# Mutating a minibinder against an OsmC family protein

The surface this binder covers on its target, an OsmC family protein from Priestia, is mostly helical and rich in positive charge. Lysines and an arginine lie among a few nonpolar and neutral side chains. All structures and binding effects described here are computed, and none has been measured.

Target sequence: MRFIVGNDETVTAKHAYNDLVISPNQEKGFRPVDVLTSAIVGCASLTFKKITDKQRVNIKSLSVETQVKRILEEANRIKEIKIQFIVEGANLSEVKIKKALDLTMKNCGMIQSVKEAIEIMPSFRILPSGNEQ

Starting binder, 92 residues: GGVFNLAKFNLDEEGIAEFMEEYLEALREFKERVVKDGDFDELEKIVDEFDDAAVIFAIKYEGNPDVDEFHDEAMDIIEEVRKIIKKRRKSQ

Predicted starting complex, target first:
């Protein structure tokens, strides 16, 4: 993979799908912290979706919210990422969703790659479906 | 019934076929046990372990049509087992 370092506060990662522009300036590209967080959460979200699909859990929508805590005194490194899975569907089992979350933590390669340096704190919230009275 | 070790999912093609055969045999035997065993909490724990193993195995070897068929059969049997446990628990 090739990276082009600009004179404009950008680094462009060359990819077949699309270029990824990285910058500390959010008007010019994605911040490094946002790229790293997105990679971790994207992997976790895809893993969770695969697990719930194979469990035959009927999820109508899935969204994920994150909170990142950094340590200024340690080069502003990421200390922790809270990841909340917001799951909407009819007749969802809290026990089954909790199990899917636990399996996600064990089977997500990006979480496993960073677990010794970044505290990953997963949680979930089940939203009732509009069809459920 | 047997508990499947998820760490053993680095299998070649022969190992994949062997796992599926042994898993289904064990699951069918467990289903027969569920009809008469009285420890419902233990039975639910065991069926959860079968469920987890089938899910992770199907993800790891996704794309193999034999694995997709295995997963469907495993989940169908698991659903039957859970229904039997639920019915028996209500009868207590």
């Amino acid at each position: 993979m090739r990276f082009i370092v600009g004179n404009d506060e950008t680094v462009t990662a060359k990819h077949a799908y699309n270029d990824l522009v990285i910058s500390p300036n959010q008007e010019k590209g994605f911040r490094p912290v946002d790229v790293l967080t997105s990679a971790i959460v994207g992997c976790a979200s895809l893993t969770f979706k695969k697990i719930t699909d194979k469990q035959r859990v009927n999820i109508k929508s899935l969204s994920v919210e994150t909170q990142v805590k950094r340590i200024l005194e340690e080069a502003n490194r990421i200390k922790e990422i809270k990841i909340q899975f917001i799951v909407e569907g009819a007749n969802l089992s809290e026990v089954k969703i909790k199990k899917a979350l636990d399996l996600t933590m064990k089977n997500c390669g990006m979480i496993q790659s960073v677990k010794e340096a970044i505290e990953i704190m997963p949680s979930f919230r089940i939203l009732p479906s509009g069809n459920e009275q | 019934g047997g508990v499947f070790n998820l760490a053993k999912f680095n299998l070649d093609e022969e190992g994949i076929a062997e796992f599926m055969e042994e898993y289904l045999e064990a699951l069918r035997e467990f289903k027969e046990r569920v009809v008469k065993d009285g420890d419902f909490d233990e039975l639910e724990k065991i069926v959860d372990e079968f469920d987890d193993a089938a899910v992770i195995f199907a993800i790891k070897y996704e794309g193999n049509p034999d694995v997709d068929e295995f997963h469907d059969e495993a989940m169908d049997i698991i659903e039957e087992v859970r229904k039997i446990i639920k019915k028996r628990r209500k009868s207590q």

The site includes target K50, I51, K54 and Q55 in one helix, R56 in the adjoining loop, and K99 and L103 in another helical stretch. The binder meets it with D52, V55, I56, A58 and I59 on its second helix, E62 in a loop, and H71, D72, M75 and D76 on its third helix.

Each candidate adds mutations to the running best, initially the starting binder, and is compared with it. Mutations always refer to the binder.

## K45R, D48G and M75Q

Binder K45 and D48, on the second helix, have no steady target contact, while M75 packs against target Q55 and R56. This candidate is predicted to bind worse and is set aside.

R45 and G48 remain out of contact. Q75 rests on R56 alone, although binder D52 gains packing on target L103. Losing the Q55 contact may contribute, but the mutations are not tested separately.

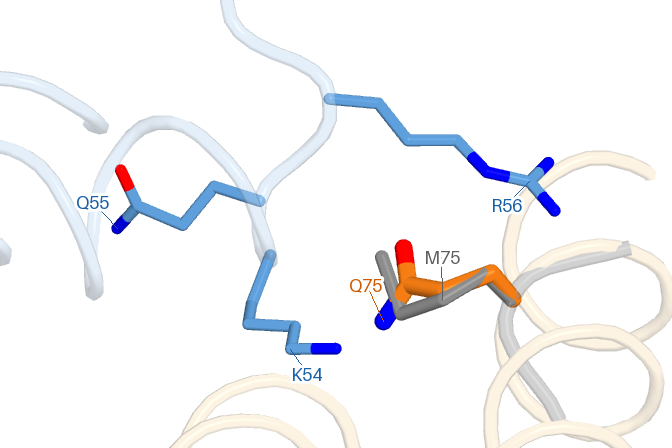
M75Q near target K54, Q55 and R56, with the old side chain gray, the new one orange and target residues blue. In every panel, a dashed line is a polar contact in that particular model; a bond that most other predictions lack is treated as absent in the text.

## M75G, E79T and R82E

On the binder's third helix, M75 lies against target Q55 and R56, E79 grazes R56, and R82 has no lasting contact. The calculation strongly disfavors the candidate.

G75 and T79 only brush R56, and E82 only brushes target K96. Binder D72 and D76 both lose their salt bridges to R56. Glycine has no side chain and tends to destabilize helices, so it may remove support around the arginine.

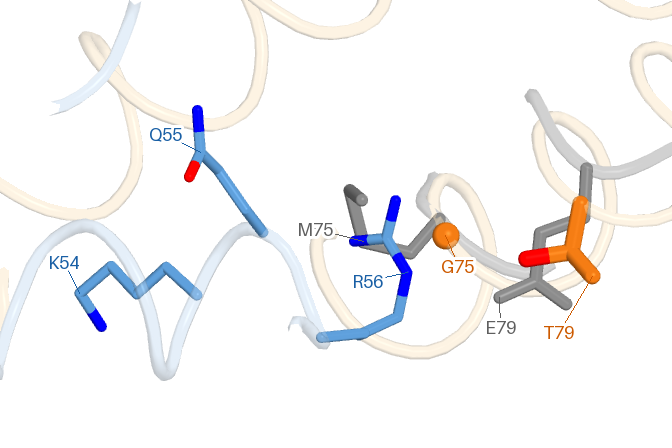
M75G and E79T near target K54, Q55 and R56.

## E62Y, D68R and D72A

Binder E62 forms a salt bridge with target K50, and D68 lightly touches K54. D72 holds R56 through a salt bridge and a backbone hydrogen bond. By the score, the result is far inferior.

Y62 and R68 make no steady contact, and A72 hardly reaches R56. Trading acids for neutral or positive groups probably suits this basic surface poorly.

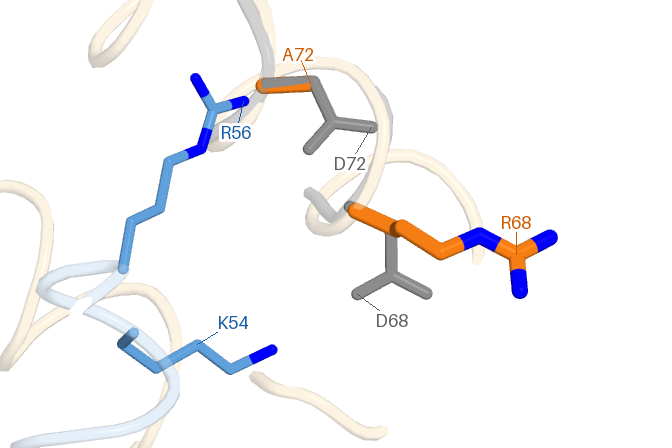
D72A and D68R near target K54 and R56.

## D51F, D52N and V55R

Binder D51 has no steady partner, D52 packs and pairs its charge with target K99, and V55 nestles against I51, K54 and Q55. Predicted binding is much worse.

The candidate has no reliable pose, so its contacts cannot be read. Plausibly, arginine is too long and too positive for the valine's place, while asparagine cannot replace the charge facing K99.

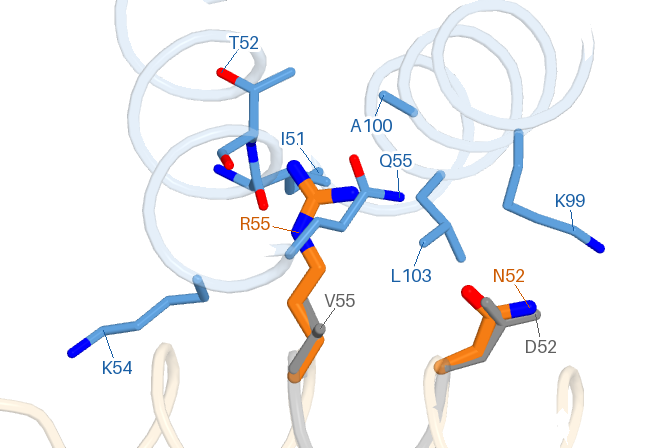
V55R and D52N, laid onto the earlier design's pose, near target I51, K54, Q55, K99 and L103.

## E62Q, M75Y and R82S

The mutations replace binder E62, the partner of target K50, along with M75, which covers Q55 and R56, and the unengaged R82. The candidate is inferior by the score.

Q62 merely skims K54, Y75 packs only on R56, and S82 has no steady partner. Binder V55 loses Q55, and D76 loses its salt bridge to R56. These losses seem to outweigh new contacts from binder D51 to target K99, D52 to L103 and I56 to N107.

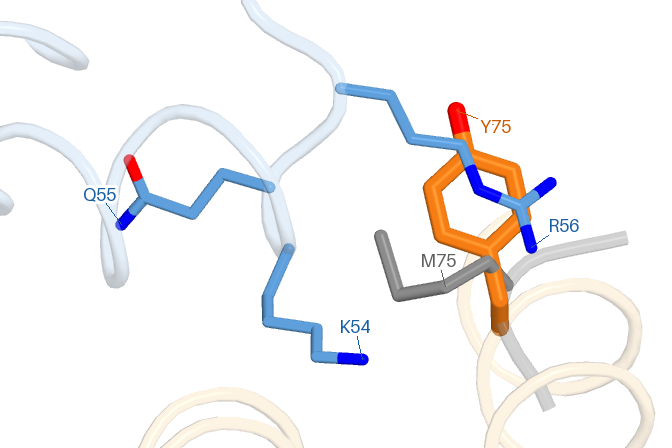
M75Y near target K54, Q55 and R56.

## E62D, M75F and R82H

Again the starting points are binder E62 paired with target K50, M75 against Q55 and R56, and R82 without a partner. The calculation disfavors this combination.

D62 keeps the charge but only grazes K54, suggesting that aspartate is too short for K50. H82 stays unengaged, and F75 packs only on R56. Binder D52 gains target L103 and I56 gains N107, but V55 again loses Q55 and D76 its salt bridge. A rigid ring at 75 may displace its neighbors.

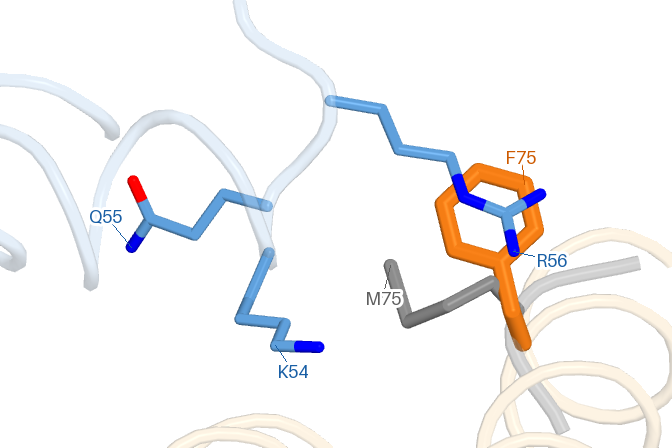
M75F near target K54, Q55 and R56.

## A58L, H71N and M75Q

Binder A58 and H71 both pack on target K54, and H71 also hydrogen-bonds to its backbone. M75 contacts Q55 and R56. This candidate is predicted to bind worse.

L58 still packs on K54, and Q75 lies on K54 and R56, but N71 hardly touches the lysine. Binder D51 and D52 gain contacts with Q55, while V55 loses K54 and I59 loses K50 and K54. The larger leucine or the lost histidine may disturb the fit around K54.

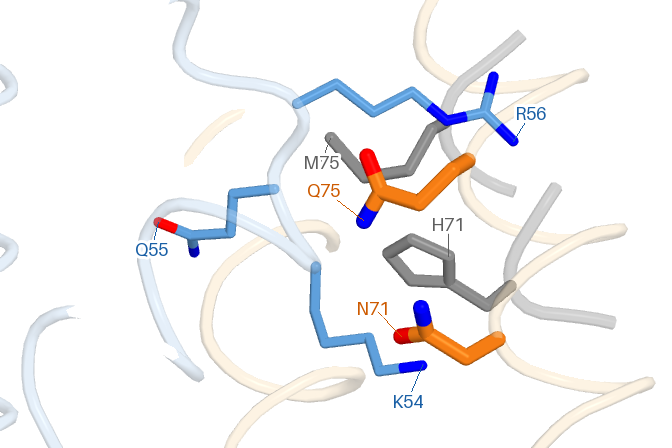
M75Q and H71N near target K54, Q55 and R56.

## I59V, E62R and D72L

Binder I59 packs against target K50, I51 and K54, while E62 and D72 pair with K50 and R56, respectively. The candidate is far inferior by the score.

No dependable pose emerges. Likely liabilities include a positive charge facing K50, a lost acid beside R56 and less nonpolar bulk at 59.

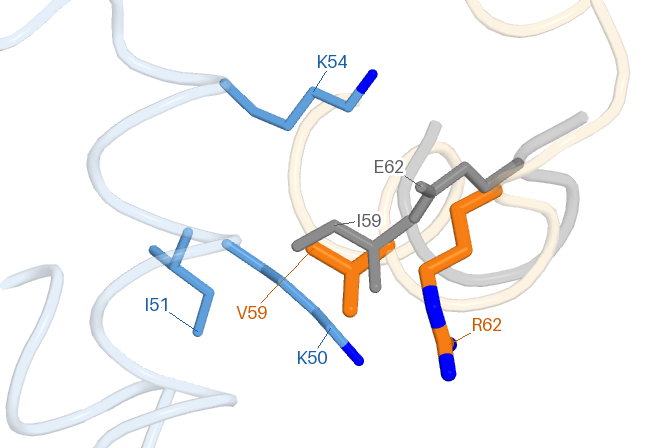
I59V and E62R near target K50, I51 and K54.

## N10D, F30L and K83A

Binder N10 sits in a loop, F30 in the first helix and K83 in the third, all without steady target contact. The score is essentially unchanged, and the running best stays.

The replacements are equally unengaged, which probably explains the indifference.

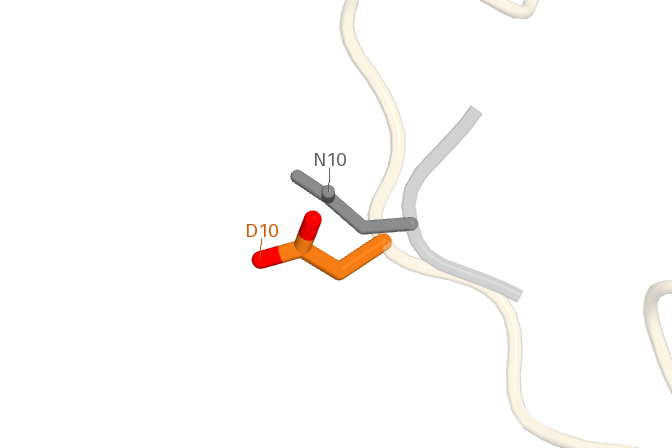
N10D, with no target residue close enough to be drawn.

## D52N, I59V and M75E

Binder D52 pairs with target K99, I59 lies on K50, I51 and K54, and M75 covers Q55 and R56. The calculation disfavors the candidate by a wide margin.

Its placement is uncertain. An added acid at 75 does not rescue it, perhaps because charge pairing and packing are both reduced on the second helix.

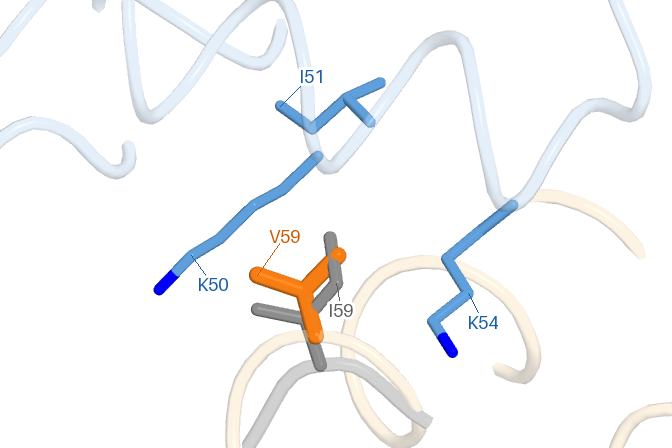
I59V near target K50, I51 and K54.

## D51K, D72P and E79Q

Binder D51 lacks a steady contact, D72 bonds to target R56, and E79 brushes the same arginine. This candidate is predicted to bind much worse.

The model cannot place it with confidence. Proline may distort the third helix, and every mutation here makes the binder less negative against a positive surface.

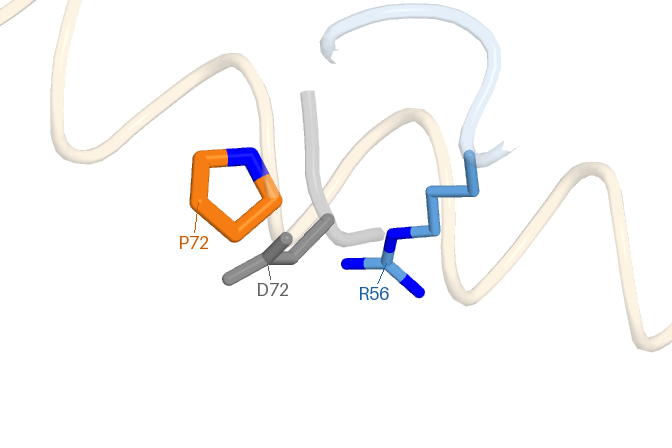
D72P near target R56.

## D51N, D52E and D76E

Binder D51 is unengaged, whereas D52 and D76 form salt bridges with target K99 and R56, respectively. By the score, the candidate is greatly inferior.

There is no trustworthy pose to inspect. Glutamate preserves aspartate's charge but extends it by a carbon, so reach may matter at 52 or 76. The charge lost at 51 could also contribute.

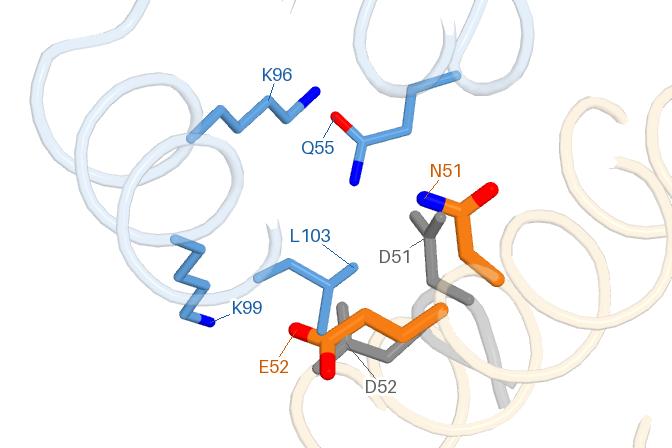
D52E and D51N near target Q55, K96, K99 and L103.

## E62Y, H71R and M75D

Binder E62 pairs with target K50, H71 holds K54, and M75 packs on Q55 and R56. The calculation heavily disfavors these mutations.

The binding arrangement is unresolved. Arginine may be repelled by K54, tyrosine cannot form a salt bridge, and aspartate offers little packing surface.

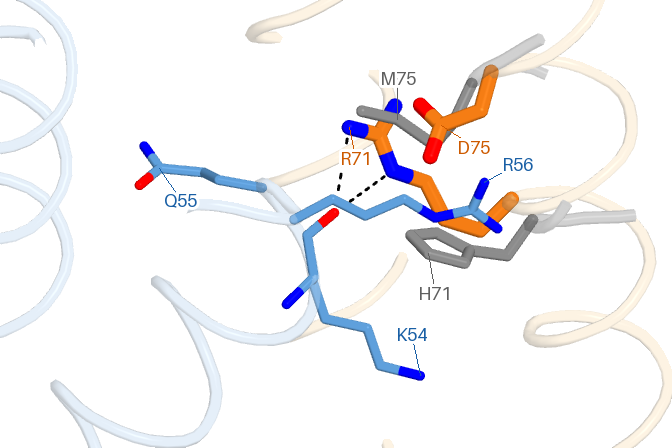
M75D and H71R near target K54, Q55 and R56.

## D51N, D72F and D76E

Binder D72 and D76 both form salt bridges with target R56, and D51 has no steady partner. Binding is predicted to be far worse.

Without a credible pose, the cause is open. A bulky ring beside a lengthened acid may leave R56 too little room.

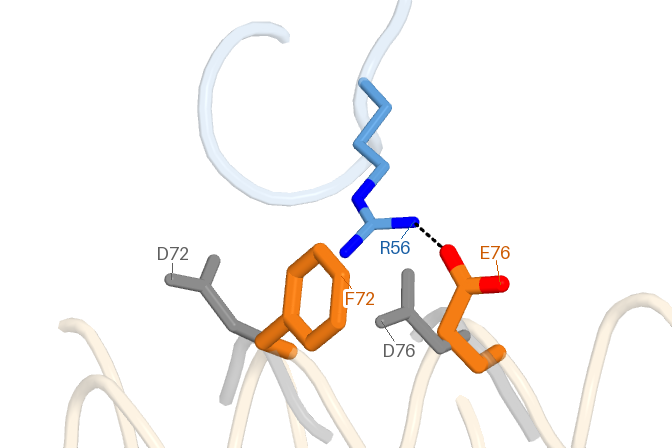
D72F and D76E near target R56.

## G38N, D51E and R82E

Binder G38 lies in a loop, D51 on the second helix and R82 on the third. None contacts the target steadily. The candidate is superior by the score and becomes the running best, carrying all three mutations forward.

E51 forms a salt bridge with target K96, E82 lightly touches that lysine, and N38 stays out of contact. Glutamate's extra reach at 51 is a plausible reason, perhaps helped by the charge reversal at 82, although neither is isolated.

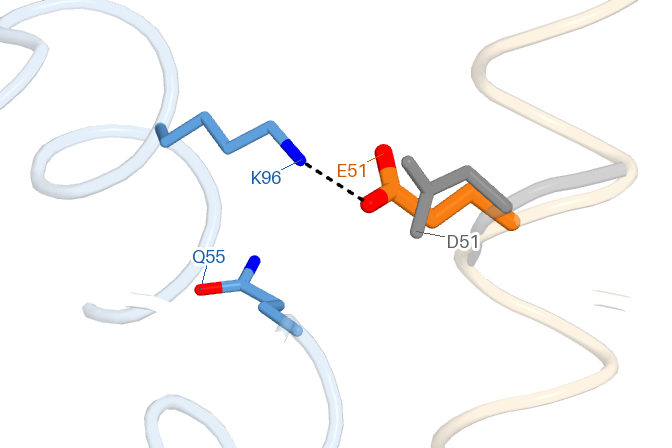
D51E near target Q55 and K96.

## V55D, A58Q and H71Y

Binder V55, A58 and H71 all pack on target K54. V55 also meets I51 and Q55, and H71 bonds to the K54 backbone. The candidate is predicted to bind much worse than the new running best.

No convincing pose is found. Aspartate probably suits the nonpolar contact with I51 poorly, and larger residues at 58 and 71 may crowd K54.

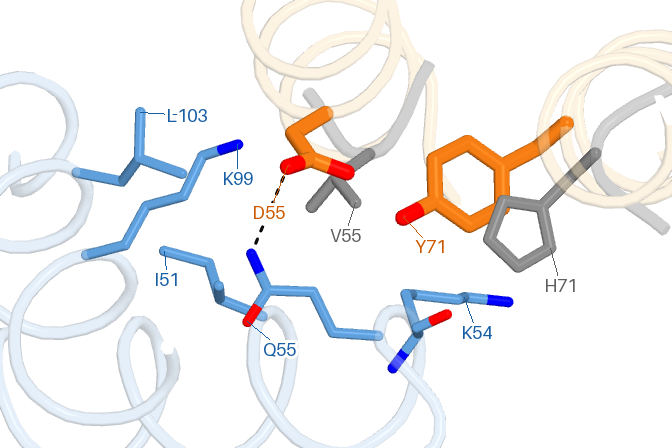
V55D and H71Y near target I51, K54, Q55, K99 and L103.

## D48G, M75Q and E79D

In the running best, binder D48 grazes target K99, M75 packs on Q55 and R56, and E79 now forms a salt bridge with R56. The calculation favors this candidate, and all three mutations enter the running best.

G48 still grazes K99, Q75 keeps both packing partners, and D79 bridges to both R56 and K96. Binder E82 gains a salt bridge to K96, and E51 packs on Q55 and K96, although V55 loses Q55.

D48G and M75Q also appeared in the first, disfavored candidate, so context seems to matter. The acids now gathered around K96 may account for the difference.

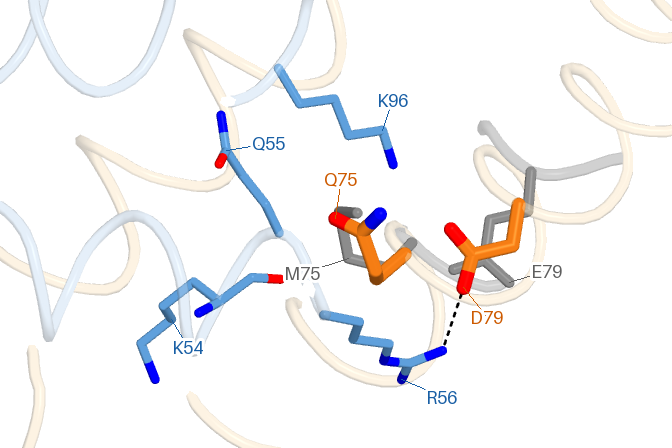
M75Q and E79D near target K54, Q55, R56 and K96.

## G1N, L43A and D72S

Binder G1, at the chain's start, and L43, on the second helix, have no steady target contact. D72 makes a salt bridge and a backbone hydrogen bond with target R56. Predicted binding is about the same, so the running best is retained.

N1 and A43 remain unengaged. S72 gives up the salt bridge but keeps the hydrogen bond. That charge thus appears dispensable here, possibly because binder D76 and D79 also serve R56.

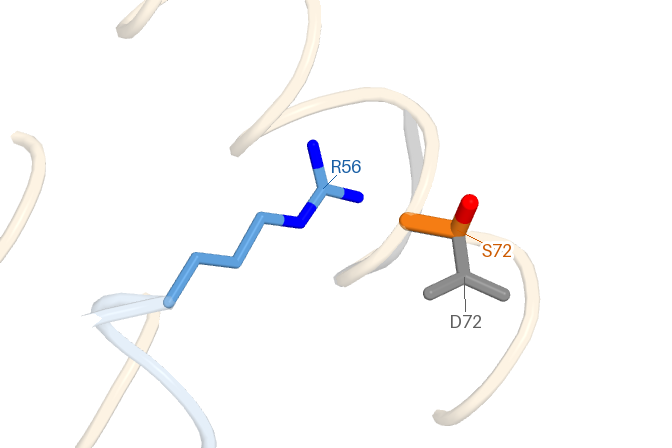
D72S near target R56.

## The final design

The best design overall carries G38N, D48G, D51E, M75Q, E79D and R82E. It is predicted to bind better than the starting binder, and its interface is modelled with confidence.

Final binder: GGVFNLAKFNLDEEGIAEFMEEYLEALREFKERVVKDNDFDELEKIVGEFEDAAVIFAIKYEGNPDVDEFHDEAQDIIDEVEKIIKKRRKSQ

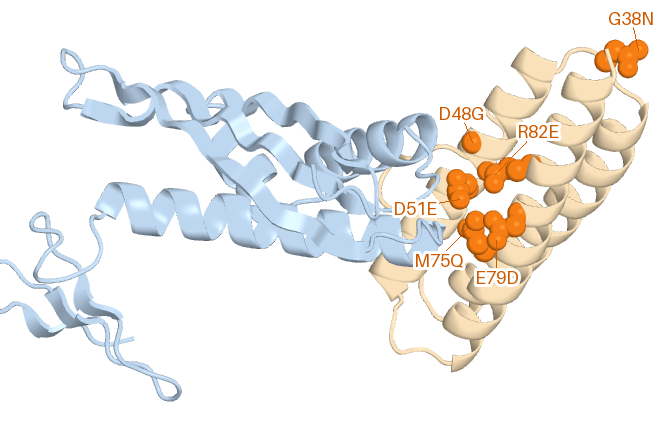
The final complex, with the target pale blue, the binder pale orange and side chains that differ from the start as orange spheres.

## What this target wants from a binder

The predictions favor well-placed acids around a compact nonpolar center. Binder E62 pairs with target K50, and D52 with K99. D72, D76 and D79 surround R56, while E51, D79 and E82 engage K96. Length appears to matter alongside charge, since swaps between aspartate and glutamate occur in both favored and disfavored candidates.

In the center, binder V55, A58 and I59 pack on the target helix bearing I51 and K54, I56 covers L103 and N107, and H71 holds the K54 backbone. Position 75 accommodates methionine or, in the final context, glutamine lying across Q55 and R56. Position 72 tolerates serine in that context, with the backbone hydrogen bond intact.

The calculations argue against positive charges facing this site, charged residues at 55, added bulk around K54, rings at 72 or 75, and helix-breaking residues at those two positions. Because the mutations come in groups, each of these single-position preferences remains an inference.